Student: How does a binder cover a site where oily leucines and aromatic rings lie among charged and polar groups, without burying those groups unpartnered? The target here is a cadherin domain-containing protein, possibly just one domain of it.

Target sequence: MKLNDFLKTELLGNKFLAVKGYSEVLDRETQKLSAYRLNVSIQDESSDFFMEMIQVKVNNVAPSLSVQDLKNNKTTPVLLQDLNVGQFNGNLWFSCADVLPANK

Starting minibinder, 79 residues: QSPEIRALIRIIEDLERRKAAGEPVPVGDAPEDVAAEENAINAALSPEERRARMFRDYRKLLKYLRVVLKRLLAEEAAQ

Tutor: It has to match both shape and chemistry, and each round tests that match against the running best. All the structures and outcomes we discuss are computed predictions, with no measurement behind them.

Student: Round 1 makes the binder change V67N. What happens?

Tutor: The modelled interface deteriorates. In helix 3, Val67 rests against the target's Leu11, Asp48 and Phe49, whereas asparagine loses Leu11. A polar amide probably suits that greasy spot poorly, so valine stays.

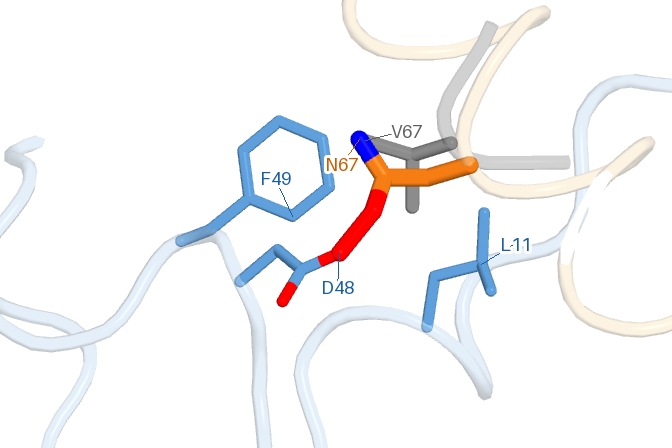
V67N beside target Leu11, Asp48 and Phe49, with the old side chain gray, the new one orange and target residues blue. Here and below, any dashes link polar atoms that lie close in one sampled model; the discussion ignores those that don't recur across predictions.

Student: And K63G, in the same helix?

Tutor: The modelled interface holds about level, and the change is not kept. Glycine gives up the lysine's packing on target Phe49 and its salt bridge to target Glu52, which suggests those contacts are dispensable.

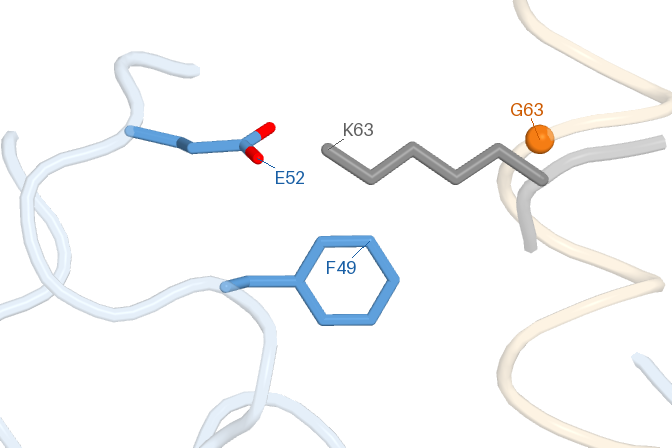
K63G with target Phe49 and Glu52.

Student: What does L15F+P31D do?

Tutor: It makes the modelled interface deteriorate. Phe15, in helix 1, still meets target Leu3, but binder Leu61 no longer does. In the binder's loop, aspartate loses the proline's contact with target Trp93. Either change could be responsible, and both are dropped.

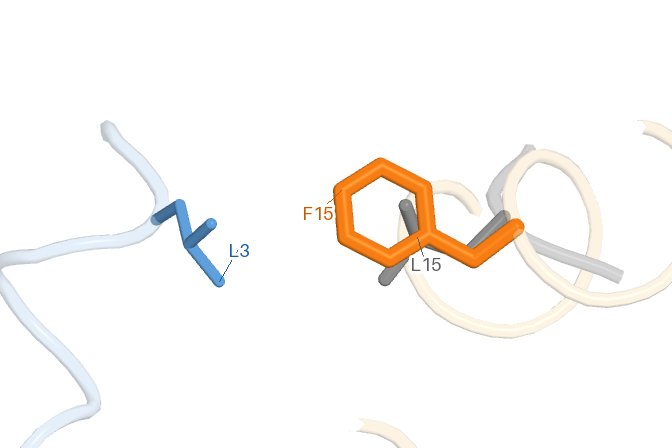
L15F with target Leu3.

Student: How does A35W+Y64F fare?

Tutor: There is little difference in the modelled interface, so the starting design remains the running best. Tryptophan in helix 2 touches target Phe88, as alanine does. In helix 3, Phe64 keeps the tyrosine's contacts with target Leu7, Leu11, Phe49 and Leu92, but has no hydroxyl to hydrogen-bond with the backbone of target Lys8.

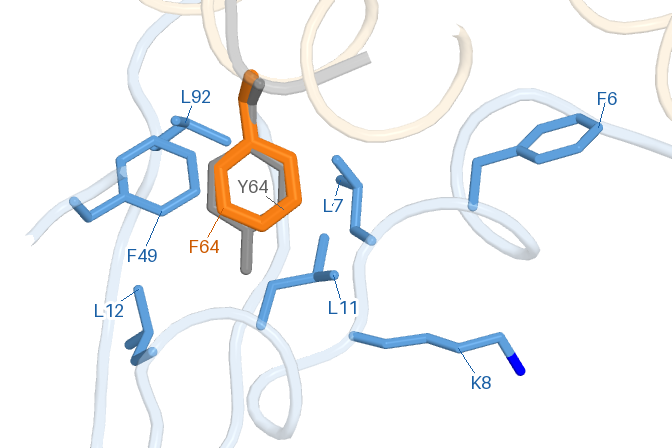
Y64F among target Phe6, Leu7, Lys8, Leu11, Leu12, Phe49 and Leu92.

Student: Round 5 is I11V+G28Q. What follows?

Tutor: The modelled interface is much the same, and neither change is kept. Shortening residue 11 in helix 1 retains target Phe6 but loses target Leu3. In the loop, where glycine only grazes the target, Gln28 reaches that leucine and hydrogen-bonds to target Gln87, while the loop's backbone bonds to Gln87 disappear. Gains and losses may cancel.

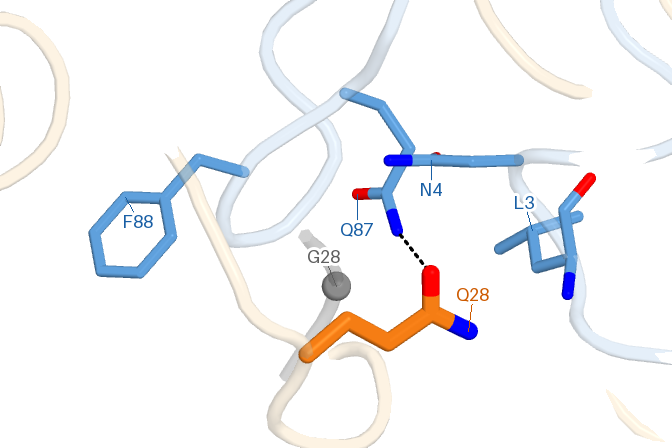
G28Q with target Leu3, Asn4, Gln87 and Phe88.

Student: What about Y64K?

Tutor: The modelled interface deteriorates, so lysine is discarded. Of the tyrosine's target partners, only Leu92 remains. A flexible, charged chain seems a poor substitute for a broad ring in this hydrophobic pocket.

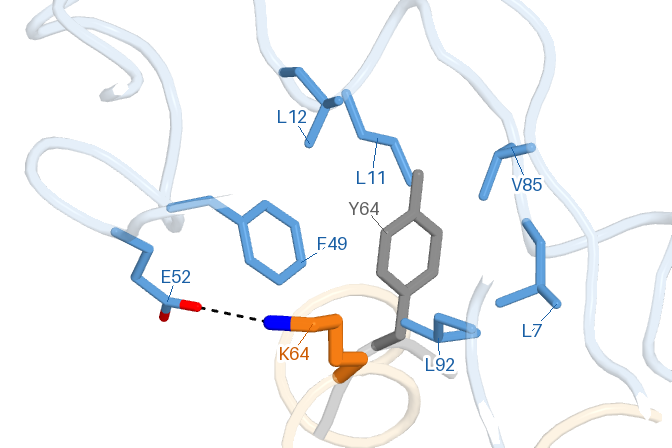
Y64K with target Leu7, Leu11, Phe49, Glu52 and Leu92.

Student: And E38D+Y64F?

Tutor: The modelled interface improves, making this the running best. In helix 2, Asp38 stays against target Phe88 and trades the glutamate's hydrogen bond to target Asn91 for one to Asn89. Phe64 preserves the ring's packing, again without the bond to target Lys8. Binder Val27 and Asp57 gain contacts, though binder Asp29 loses backbone bonds. Neither change appears alone, so neither can take the credit.

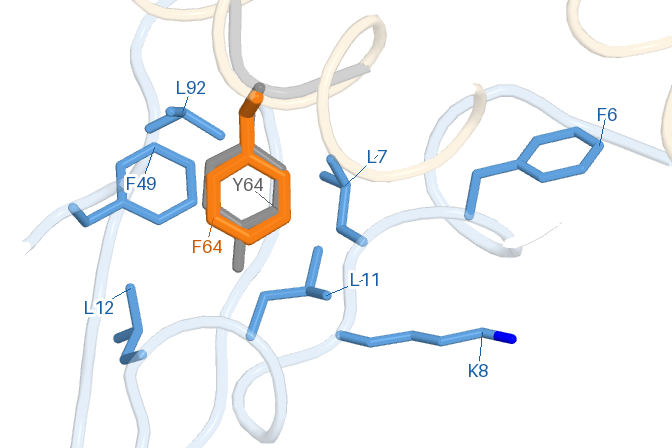
Y64F, here paired with E38D, near target Leu7, Lys8, Leu11, Phe49 and Leu92.

Student: From that design, what does A35M give?

Tutor: An essentially unchanged modelled interface, so alanine stays. Methionine lies against the same target Phe88 and finds no new partner with its extra length.

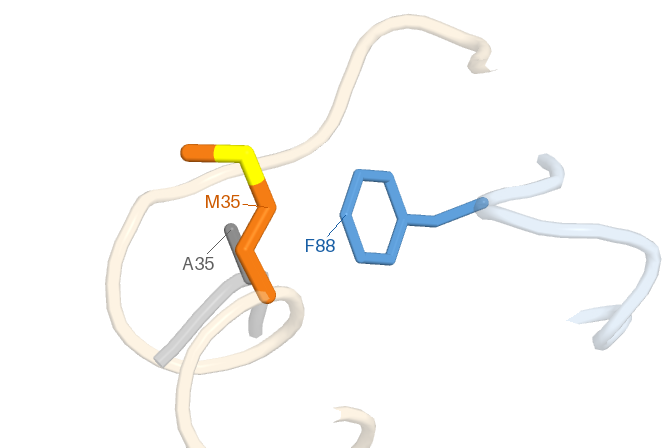
A35M with target Phe88.

Student: Round 9 brings E4I+L8F, both in helix 1. The result?

Tutor: The modelled interface deteriorates sharply, and the pair is rejected. Glu4 touches target Met1 and Phe6, but isoleucine holds neither. Phe8 meets target Phe6 as leucine does, while binder Ile11 loses target Leu3. The bulkier ring may unsettle how this helix sits, though the two effects cannot be separated.

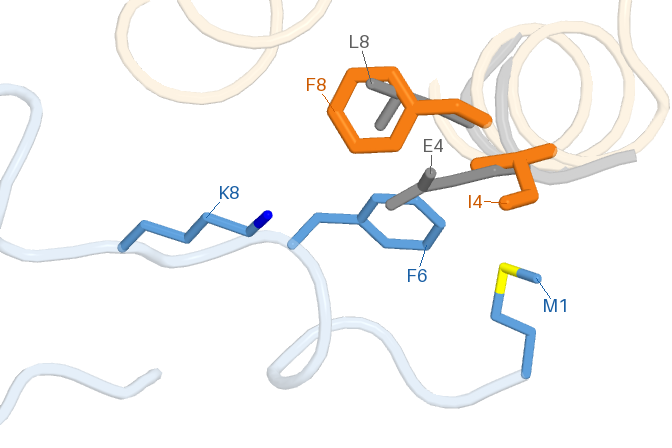
E4I+L8F with target Met1, Phe6 and Lys8.

Student: What about V25A, in the loop?

Tutor: Here the modelled interface improves, and Ala25 joins the running best. Valine presses on target Asn89 and Gly90, which alanine hardly reaches. Meanwhile binder Asp29 regains its backbone hydrogen bonds to target Gln87 and Trp93, although binder Asp38 loses its bond to Asn89. Less bulk may let the loop settle against the target's strands.

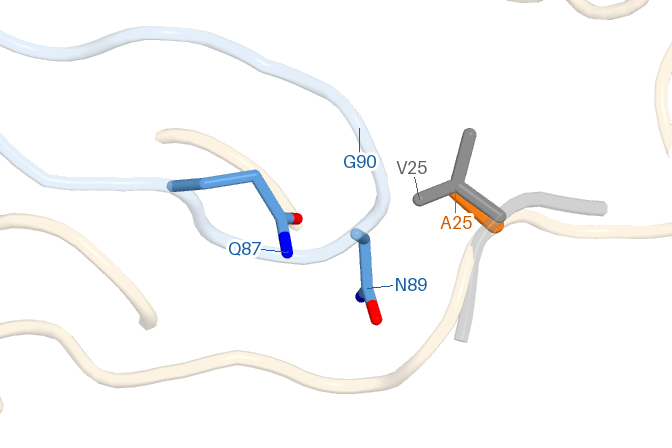
V25A with target Gln87, Asn89 and Gly90.

Student: How does E4D+F64I compare?

Tutor: The modelled interface deteriorates, and both changes are left behind. The shorter Asp4 keeps target Met1 but misses Phe6. Ile64 touches the same target residues as the ring, yet binder Val68 loses target Leu11. Reduced reach, a less well filled pocket, or both could explain it.

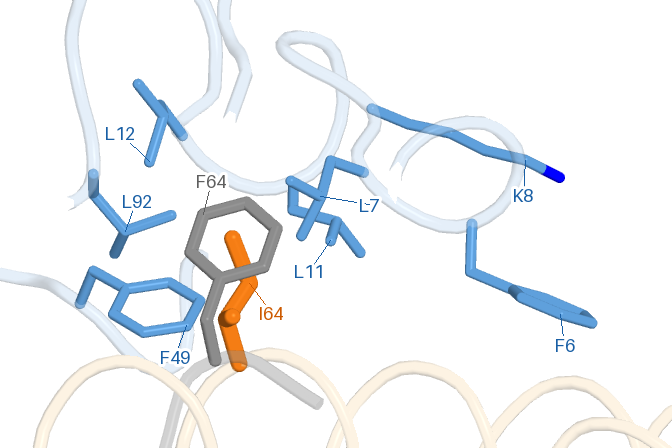
F64I among target Leu7, Leu11, Phe49 and Leu92.

Student: And L15Y on its own?

Tutor: With tyrosine the modelled interface deteriorates, so leucine stays. Both touch target Leu3, but the binder's loop now loses its backbone bonds to target Gln87 and Trp93. An aromatic ring here may crowd the loop, which would also fit the round containing L15F.

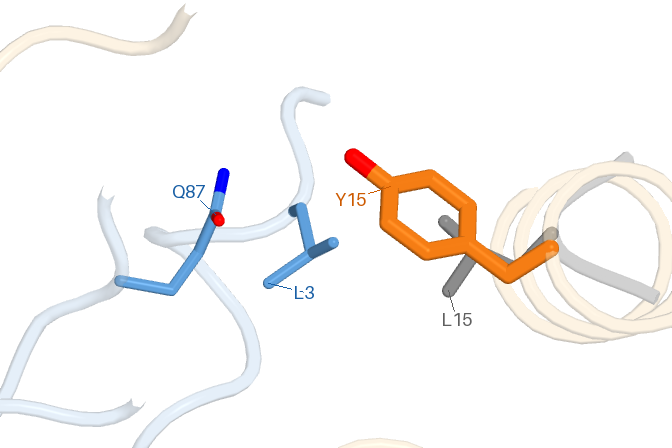
L15Y with target Leu3 and Gln87.

Student: Round 13, D29K, reverses a charge in the loop. What does that do?

Tutor: It leaves the modelled interface about where it is, and is not carried forward. Lysine makes the same bonds as aspartate to target Gln87 and Trp93. They come from the binder's backbone, which is probably why the charge matters little.

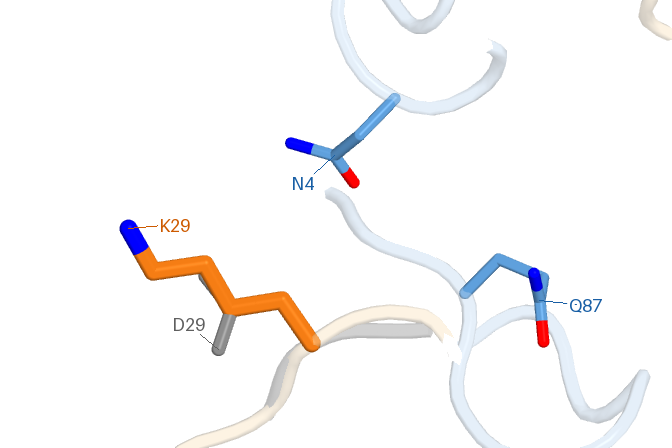
D29K with target Asn4 and Gln87.

Student: What happens with A35G?

Tutor: The modelled interface deteriorates, and alanine is retained. Glycine scarcely reaches target Phe88, and binder Asp29 loses its backbone bonds. Since larger residues are tolerated, this position seems to need at least a methyl group, for packing or for keeping the helix steady.

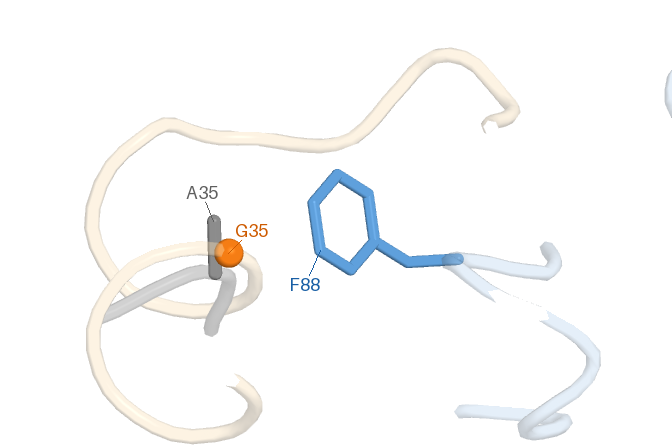
A35G with target Phe88.

Student: And V68M, in helix 3?

Tutor: This change improves the modelled interface and enters the running best. Methionine keeps the valine's contacts with target Phe6 and Leu11 and extends to target Lys8. Binder Ala7 now touches Phe6 too, and binder Phe64 reaches target Leu12. The longer, flexible side chain plausibly fills space that valine leaves open.

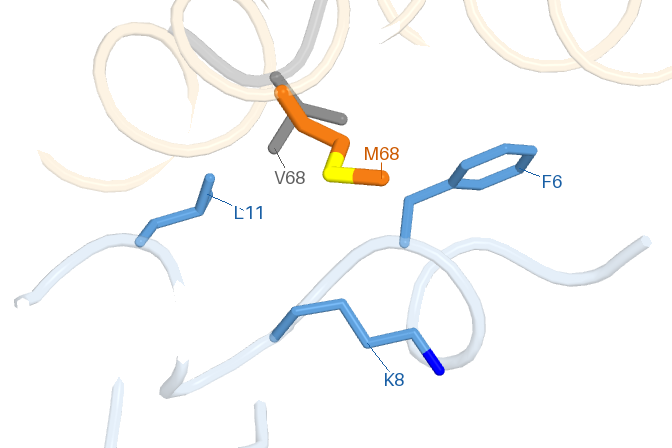
V68M with target Phe6, Lys8 and Leu11.

Student: What comes of G28T?

Tutor: The modelled interface stays roughly even, so glycine remains. Threonine adds hydrogen bonds to target Gln87 and Asn89, but binder Pro26 and Asp29 lose their backbone bonds. As with glutamine here, new bonds appear merely to replace old ones.

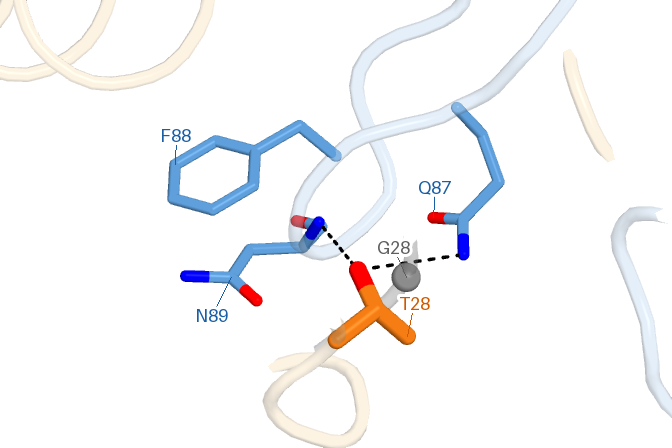
G28T with target Gln87, Phe88 and Asn89.

Student: And E4M+D38L?

Tutor: No clear shift appears in the modelled interface, and the pair is not adopted. Met4 keeps the glutamate's contacts with target Met1 and Phe6, while Leu38 keeps target Phe88 and adds Asn91. Neither position seems to require a negative charge.

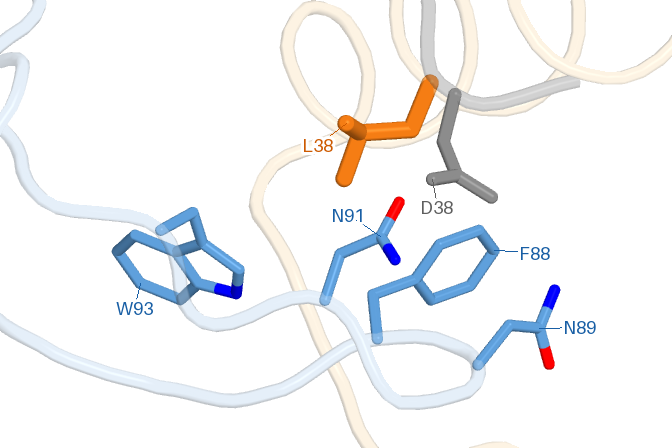
D38L with target Phe88, Asn89, Asn91 and Trp93.

Student: Which design comes out best overall?

Tutor: The one carrying V25A+E38D+Y64F+V68M. Its modelled interface improves greatly on the start and is predicted with confidence.

Final sequence: QSPEIRALIRIIEDLERRKAAGEPAPVGDAPEDVAAEDNAINAALSPEERRARMFRDYRKLLKFLRVMLKRLLAEEAAQ

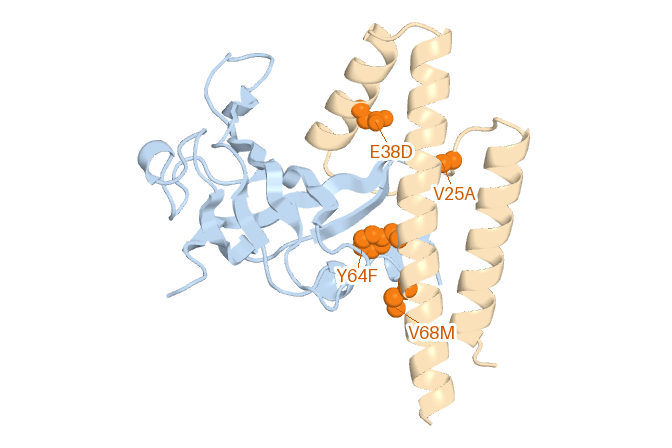
The final complex, with the target pale blue, the binder pale orange and the side chains of V25A+E38D+Y64F+V68M as orange spheres.

Student: So what does this target want from a binder?

Tutor: The predictions favor a hydrophobic face on helix 3. That means an aromatic ring at binder position 64 among target Leu7, Leu11, Phe49 and Leu92, valine at 67, and methionine at 68 across target Phe6, Lys8 and Leu11. On helix 1, they favor aliphatic Leu8, Ile11 and Leu15 over target Leu3 and Phe6, apparently with a long side chain such as glutamate or methionine at position 4.

Along the target's strands, they favor alanine over valine at binder position 25, a loop whose backbone bonds to target Gln87 and Trp93, and at least alanine at 35 against target Phe88. Aspartate or leucine can serve at 38.

The binder changes they disfavor are lysine at 64, asparagine at 67, glycine at 35 and an aromatic ring at 15, along with the pairs E4D+F64I and especially E4I+L8F. Extra hydrogen bonds at 28 and the salt bridge at 63 bring little predicted benefit, so well-fitted nonpolar packing appears to be the first priority.